# Fitting an antibody to a bacterial HMA domain

A cysteine sits in a loop just ahead of a helix, in the Cys-x-x-Cys motif that HMA domains typically use to hold metal. It marks the site on our target, a bacterial HMA domain-containing protein.

Target: MNEITLPVTGMTCGGCVNSVHKVLTALPGVQSAEVTLTPGQARVVYDAARVDRPAMVQAVVDAGFGVSD

Starting antibody Fv: VH: EVQLVESGGGLVQPGGSLRLSCAASGFTSSSLNIHWVRQAPGKGLEWVAAIFTAIDETYYADSVKGRFTISADTSKNTAYLQMNSLRAEDTAVYYCSREQGPTVEEVWGQGTLVTVSS VL: DIQMTQSPSSLSASVGDRVTITCRASQDIDEYLAWYQQKPGKAPKLLIYSTDTLQSGVPSRFSGSRSGTDFTLTISSLQPEDFATYYCQQRYNDPQTFGQGTKVEIK

Predicted structure:
Amino acid sequence: MNEITLPVTGMTCGGCVNSVHKVLTALPGVQSAEVTLTPGQARVVYDAARVDRPAMVQAVVDAGFGVSD
Amino acid sequence: EVQLVESGGGLVQPGGSLRLSCAASGFTSSSLNIHWVRQAPGKGLEWVAAIFTAIDETYYADSVKGRFTISADTSKNTAYLQMNSLRAEDTAVYYCSREQGPTVEEVWGQGTLVTVSS
Amino acid sequence: DIQMTQSPSSLSASVGDRVTITCRASQDIDEYLAWYQQKPGKAPKLLIYSTDTLQSGVPSRFSGSRSGTDFTLTISSLQPEDFATYYCQQRYNDPQTFGQGTKVEIK
């Protein structure tokens, strides 16, 4: 299992954090996600054979948020 | 530029129903994260409901649970507030609001007035 | 539900004054606190989110701070355009809740 920290932008509420958490954990290959408002980020544990960073970024963007570099 | 326009307000008798619309334009996300907030005449702000379409989740204030339903049609970039069993205390200006994209730029509509009176 | 107790309910001040408005949350809300400005007949305008982060385009005379469950909005030098009603909002849990508002009147 690999681990990545995605810097997430646009989260300002508990519902925002929950939305990012659920879209990430719904991806096949994601084992867990720890999403926080401060700092605005998602710490994701995942199977690199099944999911990659572009897929995680797309899920966050499709939920209405952003990922910075 | 993101804009929100509320519509559907009006005068309705107690026990009646109304459907409010919140039409969004100028954004690129495939999801809608919309909140409804109301303000009774001369009173403060009250949060009413929210929808996060990416996860199909809706949330309600206790004062409206069981009577109001928030929904969305993402193909039309529009959220709705179906208000049933209306009461005099539901009289308010209803605003919708939305956060934009990867920034935290919050957008509000102009409001639509709902009057519940005999 | 999380109650937000805002004080004072109104205040009068002169241009150039330092103004502070407080909100107390009935339980821990972490940093999930926003401040809004509302002028008559207009929608609320977000000033500050996440306790102390200014929304784009908001003048730097506005600032936010936190001590435990006590949150403060400060206007360092009141301007004529700051005549308005101010609200805090917790965004930690649903239902989200607002304070009752503080009307700021310019003498």

Every structure and binding effect here is a model's prediction, plausible but unmeasured. Antibody residues carry VH or VL and are numbered sequentially along each chain; all others are the target's. Each design modifies the incumbent, the best design so far.

## VH serine 29 to asparagine

Problem: VH Ser29 grazes Val61 through Gly64. Does a longer polar side chain help?

Solution: Predicted binding is essentially unchanged, and the incumbent stays. Asparagine merely brushes Val61 and Gly64.

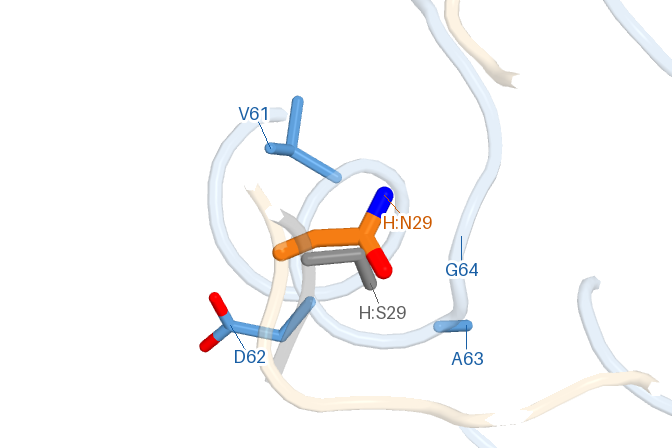
VH serine 29 (gray) to asparagine (orange), with target Val61 through Gly64 (blue). Only one of the repeated predictions is pictured each time, with dashes for its possible hydrogen bonds; some don't hold up in repeat predictions, and the text doesn't count them.

## VH glycine 101 to serine

Problem: VH Gly101, in CDR-H3, skims Gly64 and Phe65. What does adding a side chain do?

Solution: The predicted effect is strongly negative. Serine skims only Gly64. The contacts explain little, though the loop may need glycine's backbone freedom.

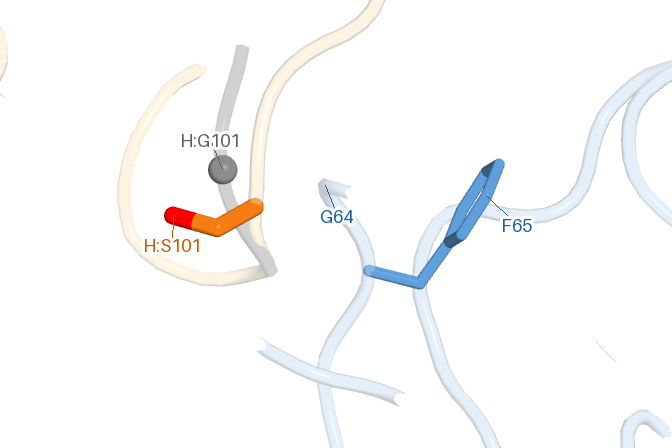
VH glycine 101 to serine, with Gly64 and Phe65.

## VH phenylalanine 52 to tyrosine, VH valine 104 to serine

Problem: VH Phe52 rests on Gly15 and Cys16, and VH Val104 on Gly10 and Thr12. How do hydroxyl-bearing replacements fare?

Solution: Predicted binding is improved, making this the incumbent. Tyrosine keeps Gly15, while serine only grazes Gly10 through Thr12. These thinner contacts do not explain the gain, and neither replacement can claim it alone.

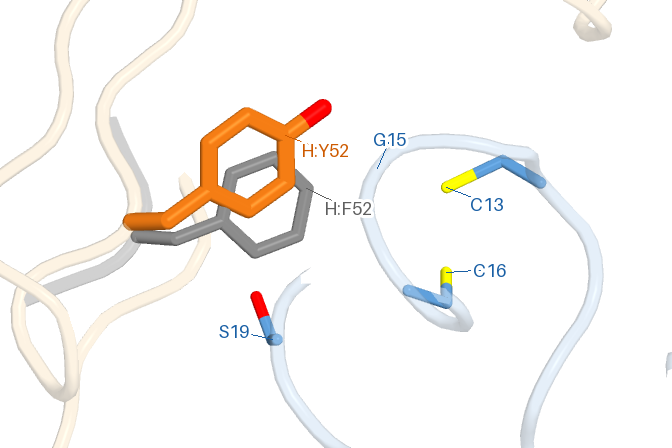
VH phenylalanine 52 to tyrosine, with Gly15 and Cys16.

## VH isoleucine 55 to valine, VL tyrosine 49 to phenylalanine, VL arginine 91 to isoleucine

Problem: VH Ile55 lies against Ser19 and Lys22, and framework VL Tyr49 against Thr12. VL Arg91 hydrogen-bonds to Thr12, touches Cys13 and pairs backbones with Gly14. Do smaller, nonpolar replacements suit?

Solution: Predicted binding is much weaker. Valine preserves its contacts, but both VL replacements lose Thr12, and VL Tyr32 slips off Cys13 and Gly14. Disturbed packing around the cysteine loop may be responsible.

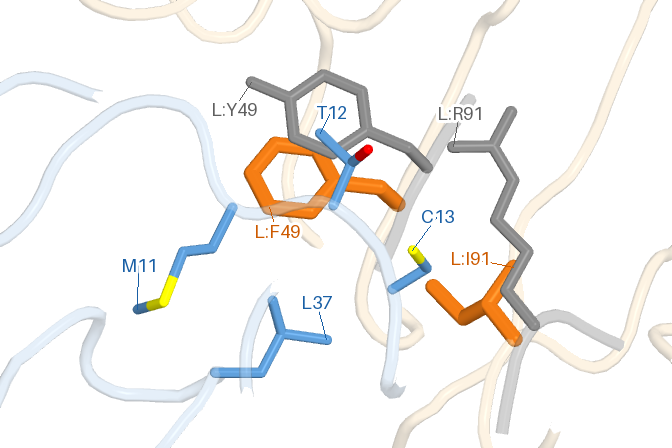
VL arginine 91 to isoleucine and tyrosine 49 to phenylalanine, with Thr12 and Cys13.

## VH serine 30 to isoleucine

Problem: In the incumbent, VH Ser30 has no consistent target contact. Does hydrophobic bulk matter here?

Solution: The predicted effect is about neutral, so serine stays. Isoleucine reaches Asp62, probably an unrewarding partner for a hydrocarbon.

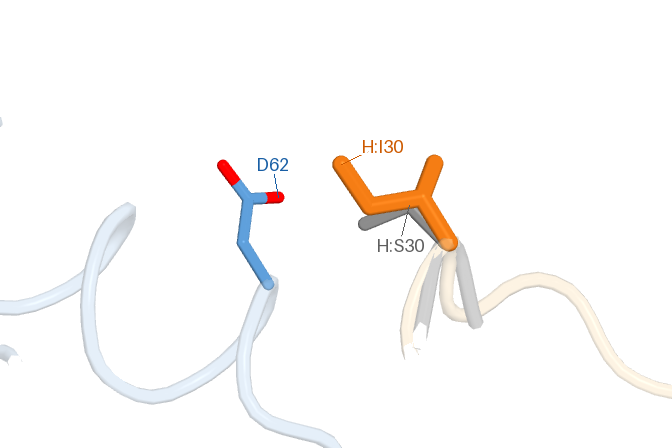
VH serine 30 to isoleucine, with Asp62.

## VH glutamate 99 to valine

Problem: VH Glu99, in CDR-H3, presses against Thr12 and hydrogen-bonds to it. What happens without the carboxylate?

Solution: Predicted binding is stronger, and this design becomes the incumbent. Valine retains the packing without the bond. Stripping water from glutamate's charge may have cost more than that bond repaid.

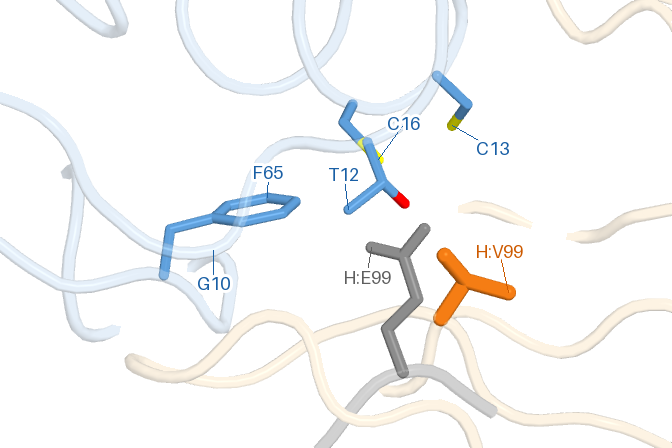
VH glutamate 99 to valine, with Gly10, Thr12 and Cys16.

## VH glutamate 57 to aspartate, VH threonine 103 to asparagine, VL tyrosine 49 to aspartate

Problem: VH Glu57 hydrogen-bonds to Asn18 and lies along Lys22, forming a salt bridge. VH Thr103 grazes Gly10, and VL Tyr49 covers Thr12. How do short polar replacements compare?

Solution: Predicted binding is sharply reduced. VH Asp57 keeps the polar links but loses the packing, VH Asn103 finds no lasting partner, and VL Asp49 scarcely reaches Thr12. Lost packing is a plausible cause.

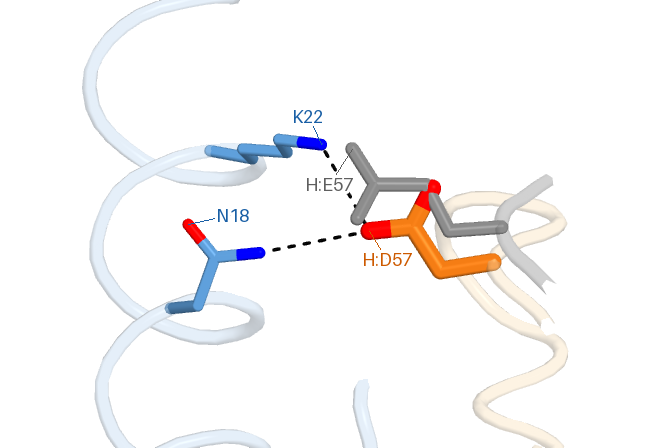
VH glutamate 57 to aspartate, with Asn18 and Lys22.

## VH serine 31 to tyrosine, VL tyrosine 32 to histidine

Problem: VH Ser31 touches Ala63 and hydrogen-bonds to the Asp62 and Ala63 backbone. VL Tyr32 spans Cys13, Gly14 and Leu37. What do new rings bring?

Solution: They make predicted binding far weaker. VH Tyr31 trades the bonds for packing. VL His32 keeps Leu37 and bonds to Gly14's backbone but leaves Cys13. Either exchange could be costly.

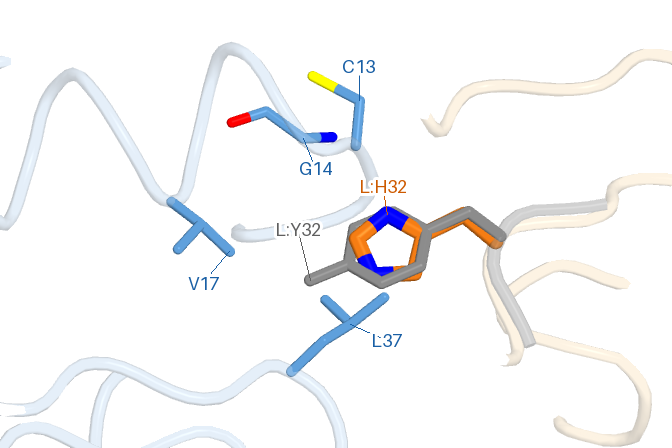
VL tyrosine 32 to histidine, with Cys13, Gly14 and Leu37.

## VH serine 31 to alanine, VL glutamate 31 to aspartate, VL arginine 91 to alanine

Problem: VH Ser31 hydrogen-bonds to Asp62 and Ala63, VL Glu31 to Thr38, and VL Arg91 to Thr12. What follows from trimming all three?

Solution: The predicted effect is positive, giving a new incumbent. VH Ala31 rests on Ala63, VL Asp31 and now VL Ser50 bond to Thr38, and VL Ala91 retains Cys13 and the Gly14 backbone bond. Shedding a bulky charge may help, although no replacement is tested alone.

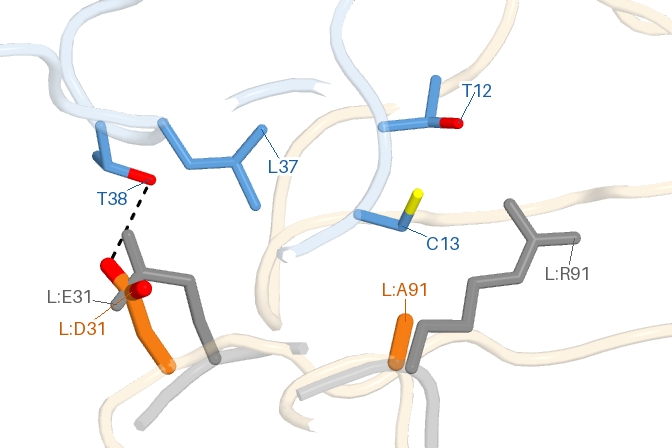
VL arginine 91 to alanine and glutamate 31 to aspartate, with Thr12, Cys13 and Thr38.

## VH tyrosine 52 to histidine

Problem: VH Tyr52, in CDR-H2, lies over Gly15. Does a smaller, more polar ring suit this helix?

Solution: Predicted binding is greatly reduced, even though histidine adds Cys16 packing and a Ser19 hydrogen bond. Elsewhere, the Thr38 bonds and VH Glu57's packing against Lys22 disappear. The flat glycine surface may prefer a six-membered ring.

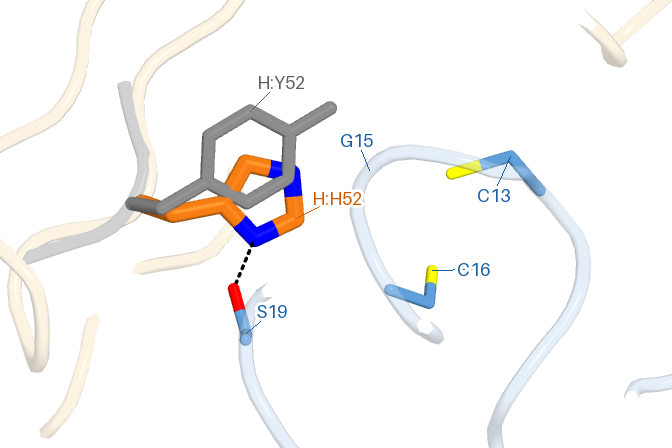
VH tyrosine 52 to histidine, with Gly15, Cys16 and Ser19.

## VL tyrosine 32 to serine, VL alanine 91 to methionine, VL glutamine 96 to valine

Problem: VL Tyr32 now covers Cys13, Gly14, Val17 and Leu37. VL Ala91 meets Cys13 and Gly14, and VL Gln96 brushes Cys13. What does redistributing bulk do?

Solution: The predicted effect is large and negative. Methionine adds Thr12, but serine hardly reaches Leu37 and valine has no stable contact. Losing the tyrosine's broad cover probably contributes.

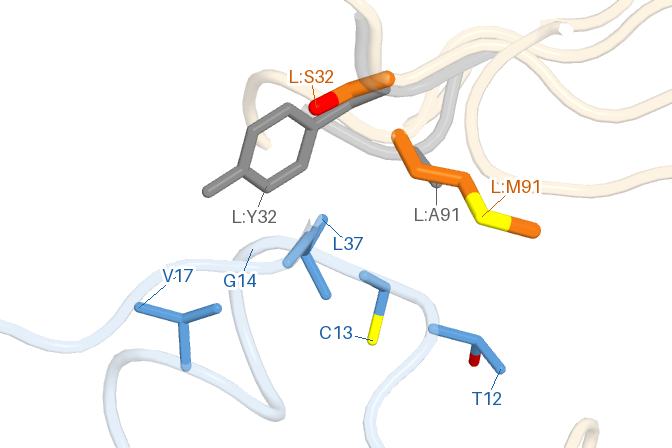
VL alanine 91 to methionine and tyrosine 32 to serine, with Thr12, Cys13 and Leu37.

## VH isoleucine 55 to asparagine, VL tyrosine 49 to phenylalanine

Problem: VH Ile55 leans on Ser19 and Lys22, and VL Tyr49 on Thr12. What if one gains polarity and the other loses it?

Solution: Much weaker predicted binding results. Both keep their packing and asparagine bonds to Ser19, while VL Asp31 loses its Thr38 bond. The contacts leave so large a drop unexplained.

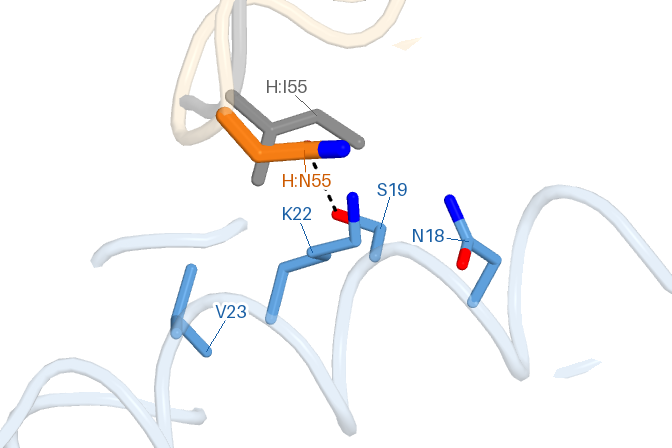
VH isoleucine 55 to asparagine, with Ser19 and Lys22.

## VH alanine 31 to tyrosine, VH alanine 54 to valine

Problem: Both alanines sit against Ala63. How do larger side chains fare?

Solution: Predicted binding is substantially reduced. Tyrosine adds Asp62, and valine adds Ser19 and a backbone bond to Lys22. However, VH Asn33 loses its Ala63 bond and VH Ile55 leaves Ser19, which suggests crowding.

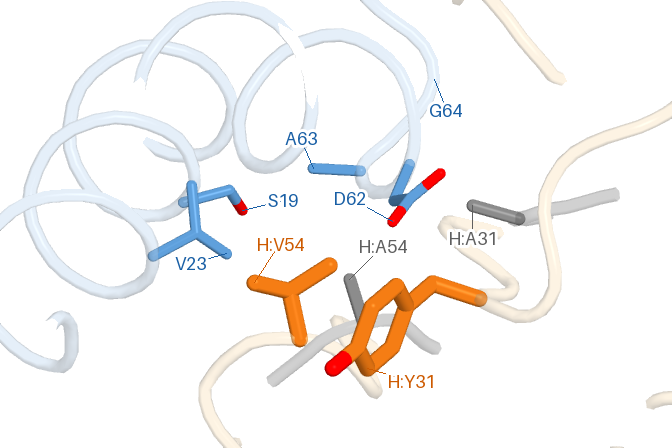
VH alanine 54 to valine and alanine 31 to tyrosine, with Ser19, Asp62 and Ala63.

## VH asparagine 33 to tryptophan, VH glutamine 100 to histidine, VL alanine 91 to threonine

Problem: VH Asn33 bonds to Ala63's backbone, VH Gln100 skims Gly10, and VL Ala91 meets Cys13 and Gly14. What comes of adding rings and a branch?

Solution: The predicted effect is heavily negative. Tryptophan swaps Ala63 for Gly15 and Ser19, histidine reaches Cys16 and Phe65, and threonine bonds to Thr12's backbone. VH Tyr52, Ala54 and Ile55 each lose a packing partner, perhaps displaced by the added bulk.

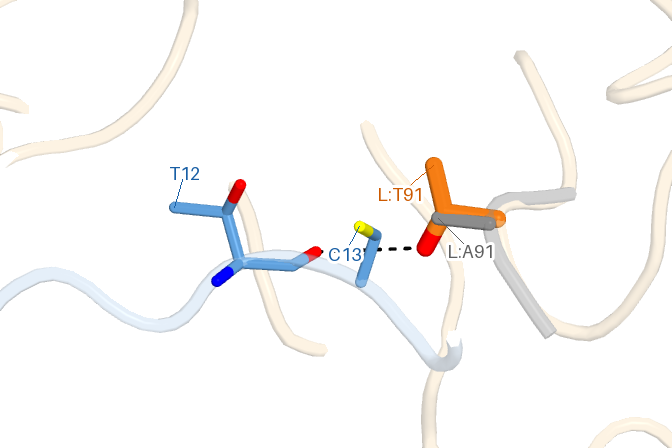
VL alanine 91 to threonine, with Thr12 and Cys13.

## VH tyrosine 52 to valine, VH alanine 54 to threonine, VH glutamine 100 to histidine

Problem: VH Tyr52 covers Gly15, VH Ala54 touches Ala63, and VH Gln100 grazes Gly10. Does the site suit branched CDR-H2 residues alongside histidine?

Solution: Predicted binding is far weaker. The antibody cannot be placed reliably, so there are no new contacts to interpret.

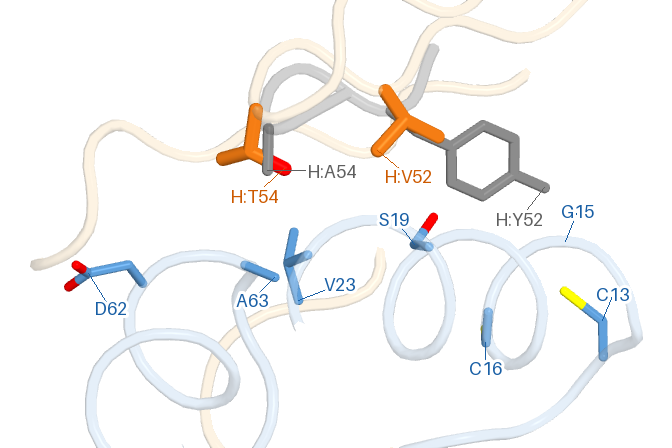
VH alanine 54 to threonine and tyrosine 52 to valine, with Gly15, Ser19 and Ala63.

## What this target wants

The best design carries VH serine 31 to alanine, phenylalanine 52 to tyrosine, glutamate 99 to valine and valine 104 to serine, plus VL glutamate 31 to aspartate and arginine 91 to alanine. Its predicted binding is much stronger than the starting antibody's, and its interface is confidently modelled.

Best design: VH: EVQLVESGGGLVQPGGSLRLSCAASGFTSSALNIHWVRQAPGKGLEWVAAIYTAIDETYYADSVKGRFTISADTSKNTAYLQMNSLRAEDTAVYYCSRVQGPTSEEVWGQGTLVTVSS VL: DIQMTQSPSSLSASVGDRVTITCRASQDIDDYLAWYQQKPGKAPKLLIYSTDTLQSGVPSRFSGSRSGTDFTLTISSLQPEDFATYYCQQAYNDPQTFGQGTKVEIK

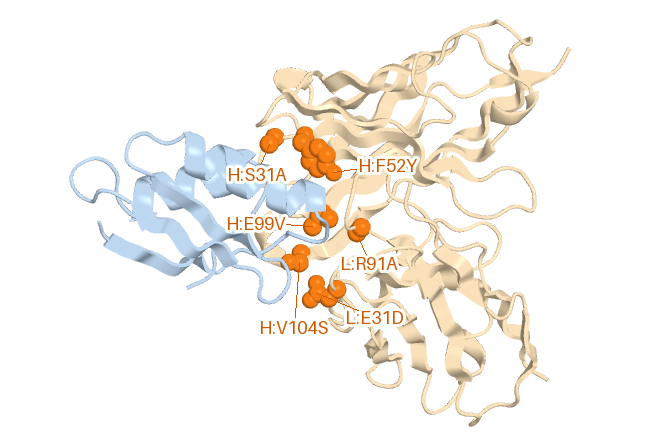
The final complex, with the target pale blue, the antibody pale orange and replaced side chains as orange spheres.

Around the cysteine loop, the predictions favor aromatic cover: VL Tyr32 across Cys13, Gly14, Val17 and Leu37, and VL Tyr49 on Thr12. They prefer compact, uncharged neighbors at VH Val99 and VL Ala91. VH Gly101, Pro102 and Ser104 supply hydrogen bonds along Thr9 and Gly10, while the short polar VL Asp31 and Ser50 hold Thr38.

Along the helices, they favor VH Tyr52's ring over Gly15, hydrophobic VH Ile55 against Ser19 and Lys22, and the long acid VH Glu57 reaching Asn18 and Lys22. Small VH Ala31, Asn33 and Ala54 surround Ala63.

They disfavor serine at VH 101 and histidine at VH 52. Less certainly, because those replacements came in groups, they also disfavor bulk around Ala63 and loss of either interface VL tyrosine. An added hydrogen bond is, by itself, a poor guide to stronger predicted binding.